Engineer: The target is the helicase-associated domain-containing protein from Nakamurella alba, possibly just one domain of it: MVKGEQTLDGDDARWSLHLEAVAEHVARTGRLPSMAKGVDPQERSLGYWINNQRRAHSIGLLHPHRVRRLNAAVPIWYDRFMHRGPRARG

The starting nanobody, numbered straight along its chain, is: QVQLVESGGGSVQAGGSLRLSCAASGRTSSIRRIAWFRQAPGKERENVAVIFWRLGFTYYAESVKGRFTISRDNAKNTVYLQMNSLKPEDTAVYYCAAAVPSSRPSLRPSSFDYWGQGTQVTVSS

Modelled complex:
């Protein structure tokens, strides 16, 4: 089953704007955006966003298509360290 | 620092096809997204299609979905809009626009910092 994976609906387009911003952050810094209080608000917002994707994935609620897109664009987004204790729940 | 030049506009009968081109030059490595917008007389400029430059994904407005295809040629820094099954309501000036890292994360016109001059598409009955 091919295609449709590359064409986004409106919800996926908005999701992709966040994916794009996270990918750019990682490209610039080498690490995922942080939720820590010391970072600027834009980075902290991206940190919450990526944490939500990681949590959704860990409980099987993240659509496989989005998992593939995260794997491709932000390879470090999910690894064994996510199971040890992610950032505080919001 | 990004220049965009549209071409390929013209007149066509309803049901026909046109292919628009948007050639990008300058600091093209900074492009995050390229979008096609259109503006019909008396209407606000509206998003038609978007390609996420690095990610390779596309988005289409509902009014054109299934009829229009956005694509890119990496070798030429060129984005295309293939418009099939054209209707009179597709008549508009079409613009390509580019978003860069400092752009707002939205698909509204205000979130695109570089614009082409526009190319007219006229679809007659």
């Amino acid at each position: 089953m091919v295609k449709g994976e590359q064409t986004l609906d409106g919800d996926d387009a908005r999701w992709s704007l966040h994916l794009e911003a996270v990918a750019e952050h990682v490209a610039r810094t080498g690490r995922l955006p942080s939720m820590a209080k010391g970072v600027d608000p834009q980075e902290r917002s991206l940190g919450y966003w990526i944490n939500n994707q990681r949590r959704a994935h860990s409980i099987g609620l993240l659509h496989p298509h989005r998992v593939r897109r995260l794997n491709a664009a932000v390879p470090i987004w999910y690894d064994r360290f996510m199971h040890r204790g992610p950032r505080a729940r919001g | 620092q990004v220049q965009l030049v549209e071409s390929g506009g013209g007149s066509v009968q309803a049901g026909g096809s046109l292919r628009l081109s948007c050639a990008a030059s300058g600091r093209t490595s900074s492009i995050r997204r390229i979008a096609w917008f259109r503006q019909a007389p008396g209407k606000e400029r509206e998003n038609v299609a978007v390609i996420f430059w690095r990610l390779g994904f596309t988005y289409y407005a509902e009014s054109v979905k299934g009829r229009f295809t956005i694509s890119r040629d990496n070798a030429k820094n060129t984005v295309y809009l293939q418009m099939n099954s054209l209707k009179p309501e597709d008549t508009a000036v079409y613009y390509c626009a580019a978003a860069v890292p400092s752009s707002r994360p939205s698909l509204r016109p205000s979130s695109f910092d570089y614009w082409g001059q526009g190319t007219q598409v006229t679809v007659s009955s």

Analyst: Every structure and outcome here comes from computational prediction, with no binding measured.

Engineer: What does G56L do? The binder's G56, in CDR2, only grazes the target's Q6.

Analyst: It ranks level with the starting design, which remains the running best. The leucine finds no lasting partner, and the pose shifts. The binder gives up contacts from R32 to the target's E20 and from Y59 to its G10, along with T58's hydrogen bond to its T7.

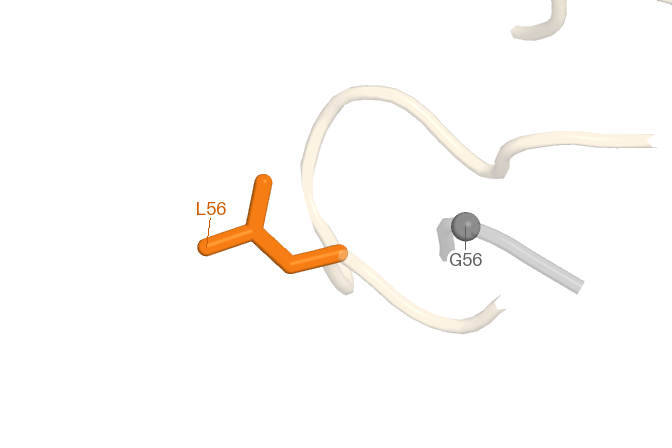
G56L, with no target residue near enough to draw; close-ups show the old side chain in gray, the new in orange and target residues in blue. Only one of the repeated predictions is pictured each time, with dashes for its possible hydrogen bonds; a bond that most other predictions lack is treated as absent in the text.

Engineer: And R33F in CDR1? That arginine lies against the target's L17 and E20 and forms a salt bridge with E20.

Analyst: The substitution is predicted to impair binding, and the variant cannot be placed reliably on the target. Phenylalanine might suit a leucine neighbor, but it cannot pair with a carboxylate, so the lost salt bridge is a likely cause.

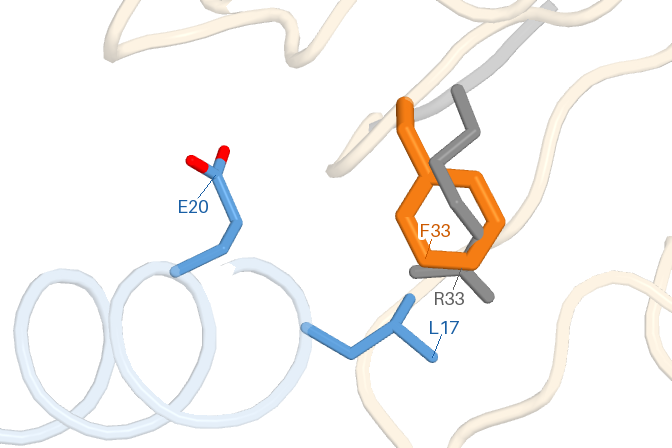
R33F beside the target's L17 and E20.

Engineer: The binder's neighboring R32 rests against the target's E20 and E24. How does R32G fare?

Analyst: By the score, it is about equal to the running best. Glycine just brushes E20, while the binder's P105 picks up the target's H18. In this design the arginine seems dispensable, though nothing is gained by removing it.

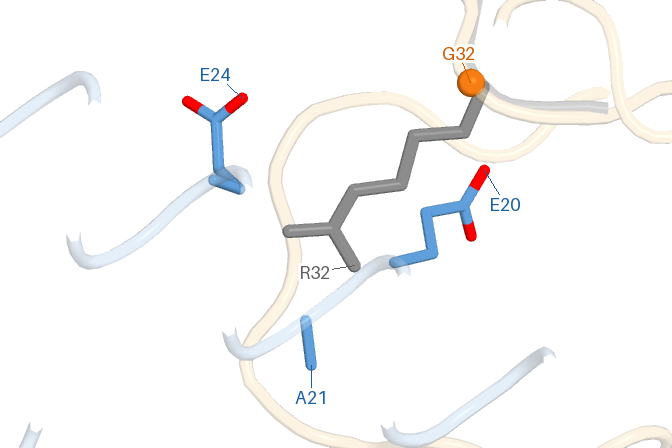
R32G with the target's E20, A21 and E24.

Engineer: What about S29D, at a CDR1 serine with no regular target contact?

Analyst: The ranking hardly moves. Aspartate stays clear of the target too, which probably explains why its charge is tolerated. The binder's R32 loses touch with the target's E20 at no evident cost.

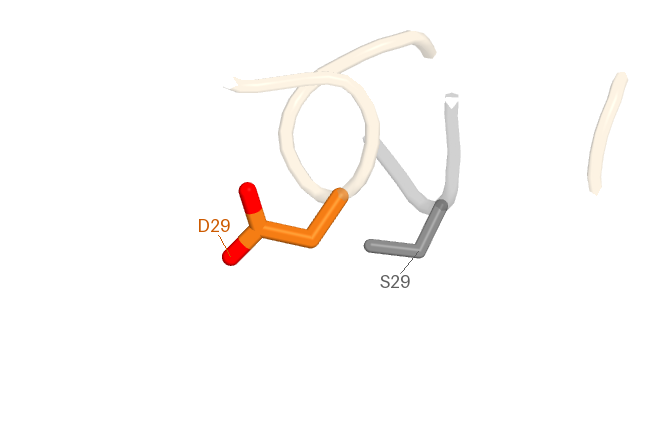
S29D, with no target residue within drawing range.

Engineer: Suppose the binder's G56, with its faint touch on the target's Q6, is changed by G56Y.

Analyst: That ranks about the same, although its placement is too uncertain to describe contacts. Neither leucine nor tyrosine offers a reason to replace this glycine.

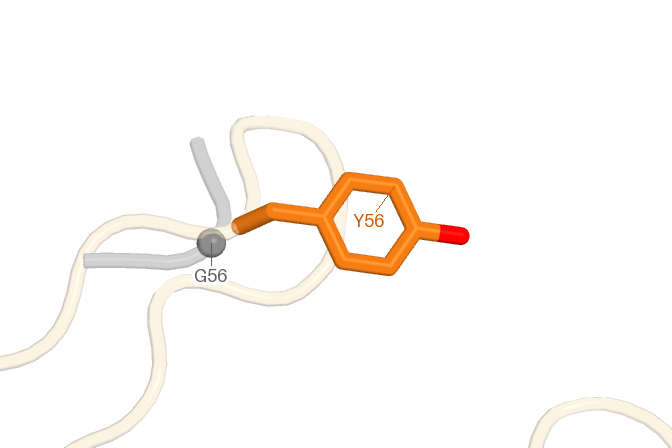
G56Y, with no target residue close enough to show.

Engineer: R32E reverses the charge of the binder residue lying against the target's E20 and E24. What happens?

Analyst: The variant is inferior by the score, and no dependable binding geometry emerges. Since glycine is tolerated here, losing arginine is unlikely to be the whole explanation. More plausibly, the new carboxylate is repelled by the two target glutamates.

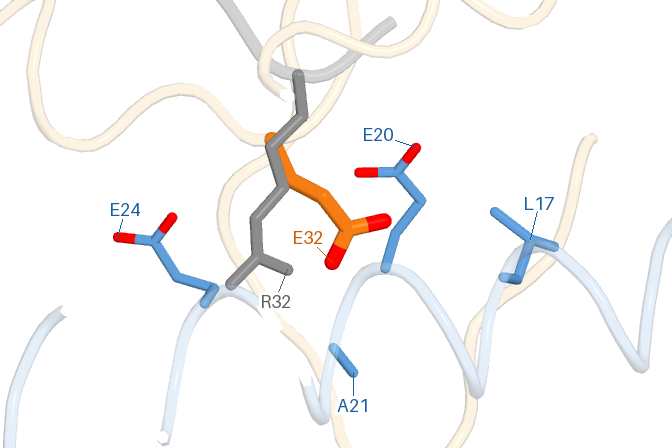
R32E among the target's L17, E20, A21 and E24.

Engineer: In CDR3, S103 makes no sustained contact with the target. What comes of S103G?

Analyst: It ranks higher and becomes the running best. The glycine only skims the target's Q42, but the pose shifts. The binder's F57 leaves the target's Q6 and L8 and gains L19, and its F52 also leaves L8. Glycine may let the loop adopt a shape that seats the binder better, though its own contact explains little.

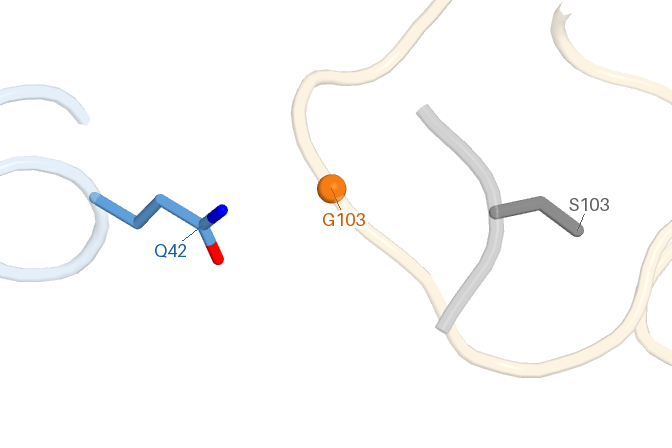
S103G near the target's Q42, with the old binder superimposed on the new pose.

Engineer: With G103 in place, what does S106D do? This CDR3 serine lightly touches the target's L17.

Analyst: Predicted binding is impaired, and the variant has no trustworthy placement. A carboxylate beside a leucine may have to shed water without gaining a polar partner, which would be costly.

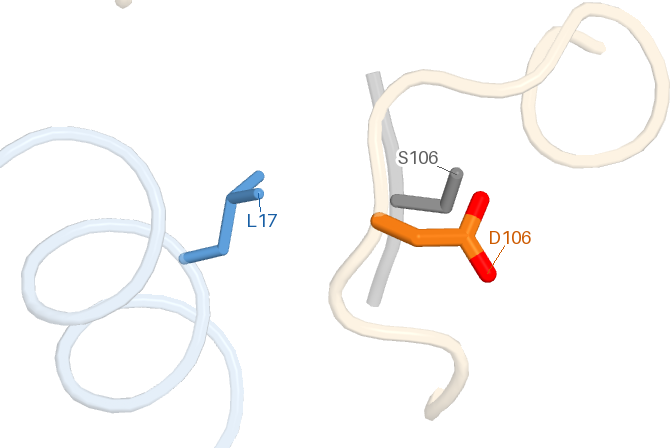
S106D next to the target's L17.

Engineer: The binder's P105, in the same loop, now sits against the target's L17. How about P105H?

Analyst: It is on a par with the running best and is not kept. Histidine meets the target's A21 and hydrogen-bonds to Q42, while the binder's R32 gains a salt bridge with the target's E20 and loses contact with E24. The exchanges appear to cancel, so a new hydrogen bond need not mean progress.

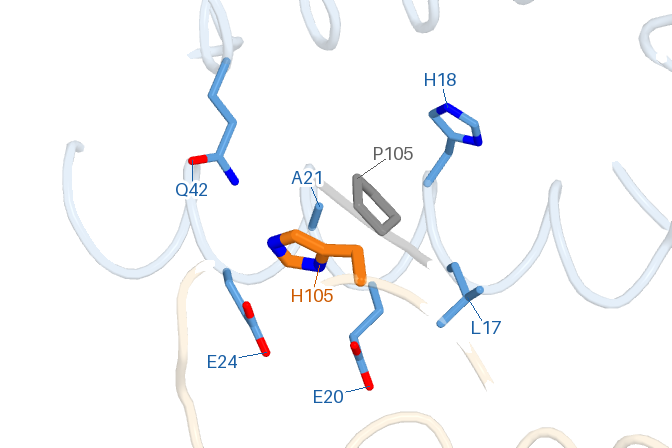
P105H with the target's L17, H18, E20, A21, E24 and Q42.

Engineer: F52Y adds just a hydroxyl to a CDR2 ring that presses against the target's S16, L17 and E20. What is the result?

Analyst: It ranks far lower, and the prediction cannot settle on a reliable complex. The ring probably fits closely against this helix, leaving the hydroxyl without room or a hydrogen-bond partner.

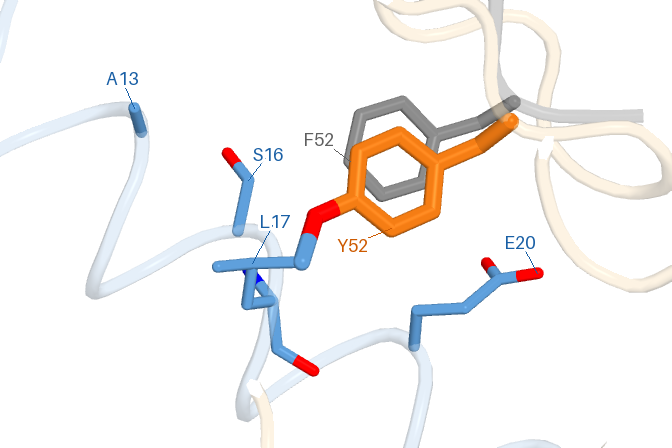
F52Y against the target's A13, S16, L17 and E20.

Engineer: And F52R, replacing that same ring on the target's S16, L17 and E20?

Analyst: This is predicted to impair binding severely, again with no credible placement. The nearby target E20 evidently does not make a positive charge welcome. Together, the two variants suggest a snug site that prefers a wholly nonpolar side chain.

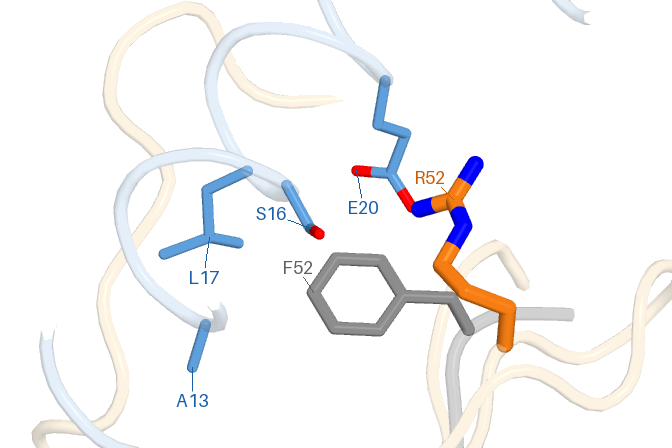
F52R superimposed on the earlier design's pose, with the target's A13, S16, L17 and E20.

Engineer: Another CDR2 phenylalanine, F57, contacts the target's S16, L19 and R69. How does F57Y compare?

Analyst: The score is essentially unchanged, so the running best stands. Tyrosine lies against the target's Q6, L8 and R69 and hydrogen-bonds to R69. The pose shifts, returning the binder's F52 to the target's L8 and letting its T58 hydrogen-bond to the target's Q6 and T7. This position seems more accommodating than 52.

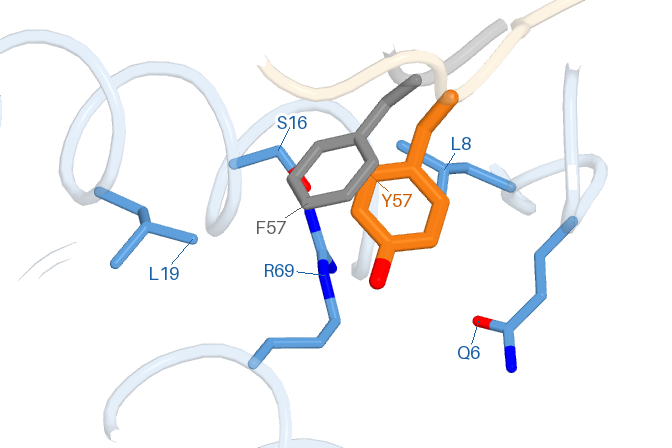
F57Y with the target's Q6, L8, S16, L19 and R69.

Engineer: What if that binder ring, on the target's S16, L19 and R69, is replaced through F57R?

Analyst: The variant is far superior by the score and takes over as the running best. Arginine forms a salt bridge with the target's D12, hydrogen-bonds to H65 and lies against R69 despite their like charges. Elsewhere, the binder's V50, L55 and Y59 gain contacts with the target's L8, S16 and Q6, respectively. A long side chain with a charged tip may suit this mixed polar patch, with the improved fit nearby also contributing.

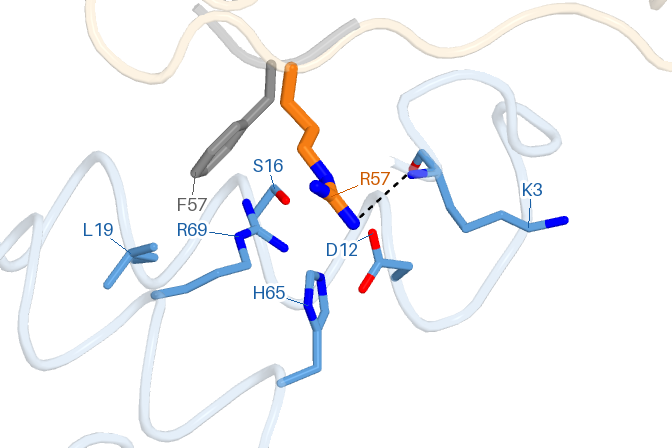
F57R among the target's K3, D12, S16, L19, H65 and R69.

Engineer: Building on G103 and R57, what does P109E do? That CDR3 proline has no persistent target contact.

Analyst: It is predicted to improve binding and is carried forward. The glutamate has no persistent partner on the target either, so the contacts do not explain the gain. An effect on loop shape is conceivable.

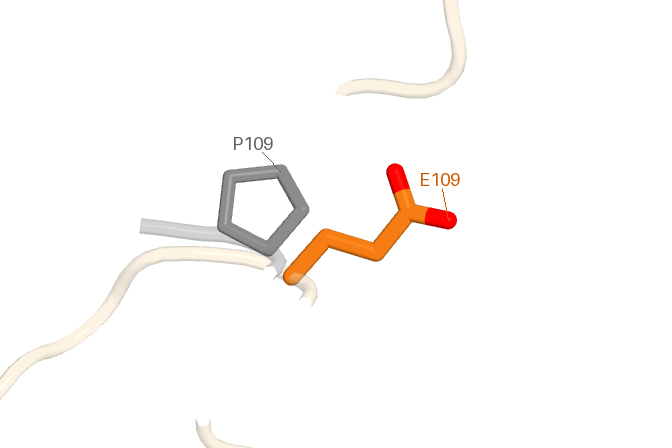
P109E, with no target residue near enough to appear.

Engineer: In this running best, the binder's R57 lies against the target's R69, charge near like charge. What follows from R57T?

Analyst: It ranks lower, so arginine stays. Threonine scarcely reaches the target's S16 and R69. The binder's Y59 trades the target's Q6 and T7 for D9, and its Y60 loses a backbone hydrogen bond to Q6. Arginine's links to the target's D12 and H65 are already not evident in the running best, so its reach may matter more than any one bond.

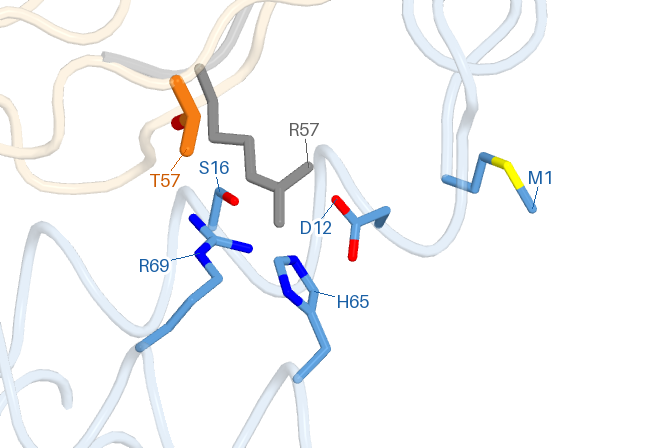
R57T with the target's M1, D12, S16, H65 and R69.

Engineer: How does P101V do? This CDR3 proline makes only glancing contact with the target's E24.

Analyst: The variant ranks higher and is the new running best. Valine itself just brushes the target's E20, but the binder's adjacent S102 now hydrogen-bonds to E20 and nestles against A21 and E24, while its P105 leaves the target's L17. Removing proline's backbone constraint probably helps the serine reach the helix.

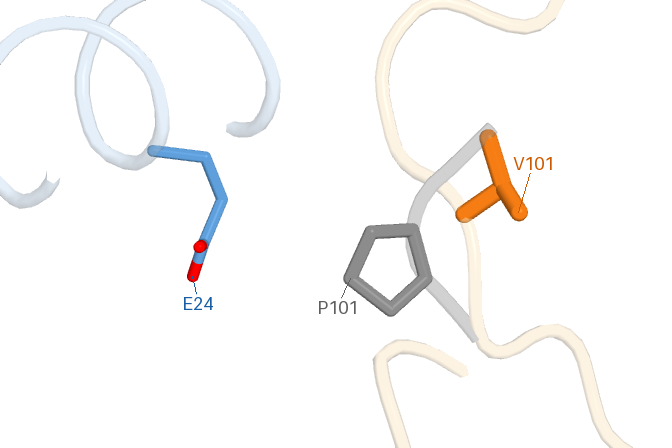
P101V near the target's E24.

Engineer: The binder's R32 now forms a salt bridge with the target's E24. What is the effect of R32N?

Analyst: It is inferior by the score and is dropped. Asparagine hardly reaches the target's E20 and A21. The binder's R54 and L55 gain backbone hydrogen bonds with the target's E20, but its R33 loses the salt bridge to that glutamate, and L55 leaves the target's S16. Since glycine was tolerated earlier, R32 may matter more now that it pairs with E24, or asparagine may be unsettling R33.

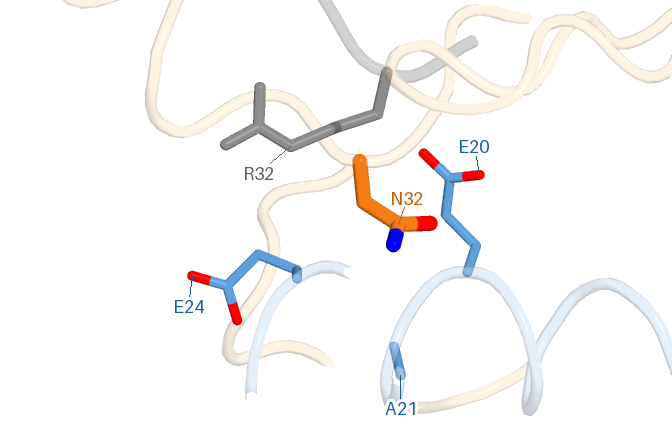
R32N beside the target's E20, A21 and E24.

Engineer: Which design is best overall?

Analyst: The one carrying F57R+P101V+S103G+P109E. It ranks far higher than the start, and its interface is predicted with confidence. Its sequence is: QVQLVESGGGSVQAGGSLRLSCAASGRTSSIRRIAWFRQAPGKERENVAVIFWRLGRTYYAESVKGRFTISRDNAKNTVYLQMNSLKPEDTAVYYCAAAVVSGRPSLRESSFDYWGQGTQVTVSS

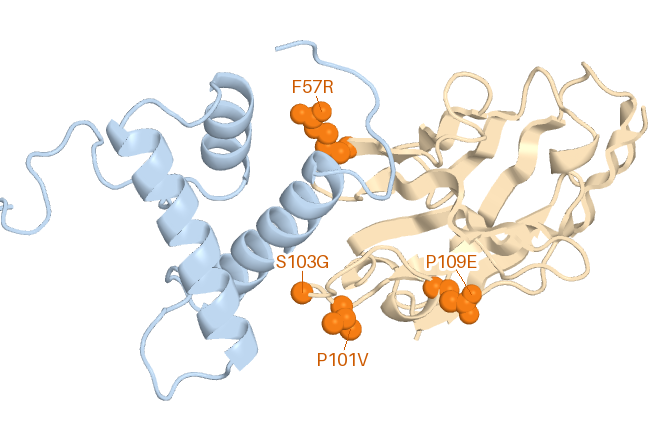
The whole final complex, with the target pale blue, the binder pale orange and side chains that differ from the start as orange spheres.

Engineer: What does this target want from a binder?

Analyst: The predictions favor nonpolar contact around the target's helical S16, L17 and L19, with positive charge facing E20 and E24. The binder's F52 is the most sensitive position tested and is best left as phenylalanine, with L55 and L107 covering nearby target leucines. The binder's R33 pairs with the target's E20, and its R32 and R54 with E24. At binder position 57, arginine is preferred to an aromatic ring or a short threonine, even beside the target's R69.

The binder's Y59 hydrogen-bonds to the target's D12 and S16, and its Y60 backbone pairs with the target's loop at Q6 and L8, though neither tyrosine is varied here. In CDR3, the predictions favor V101, G103 and E109, apparently for indirect reasons, such as bringing S102 to the target's E20 in the case of valine.

They disfavor a hydroxyl or positive charge at binder position 52, acids at 32 and 106, and trading R33 for a nonpolar ring. Added bulk at 56 brings no predicted benefit.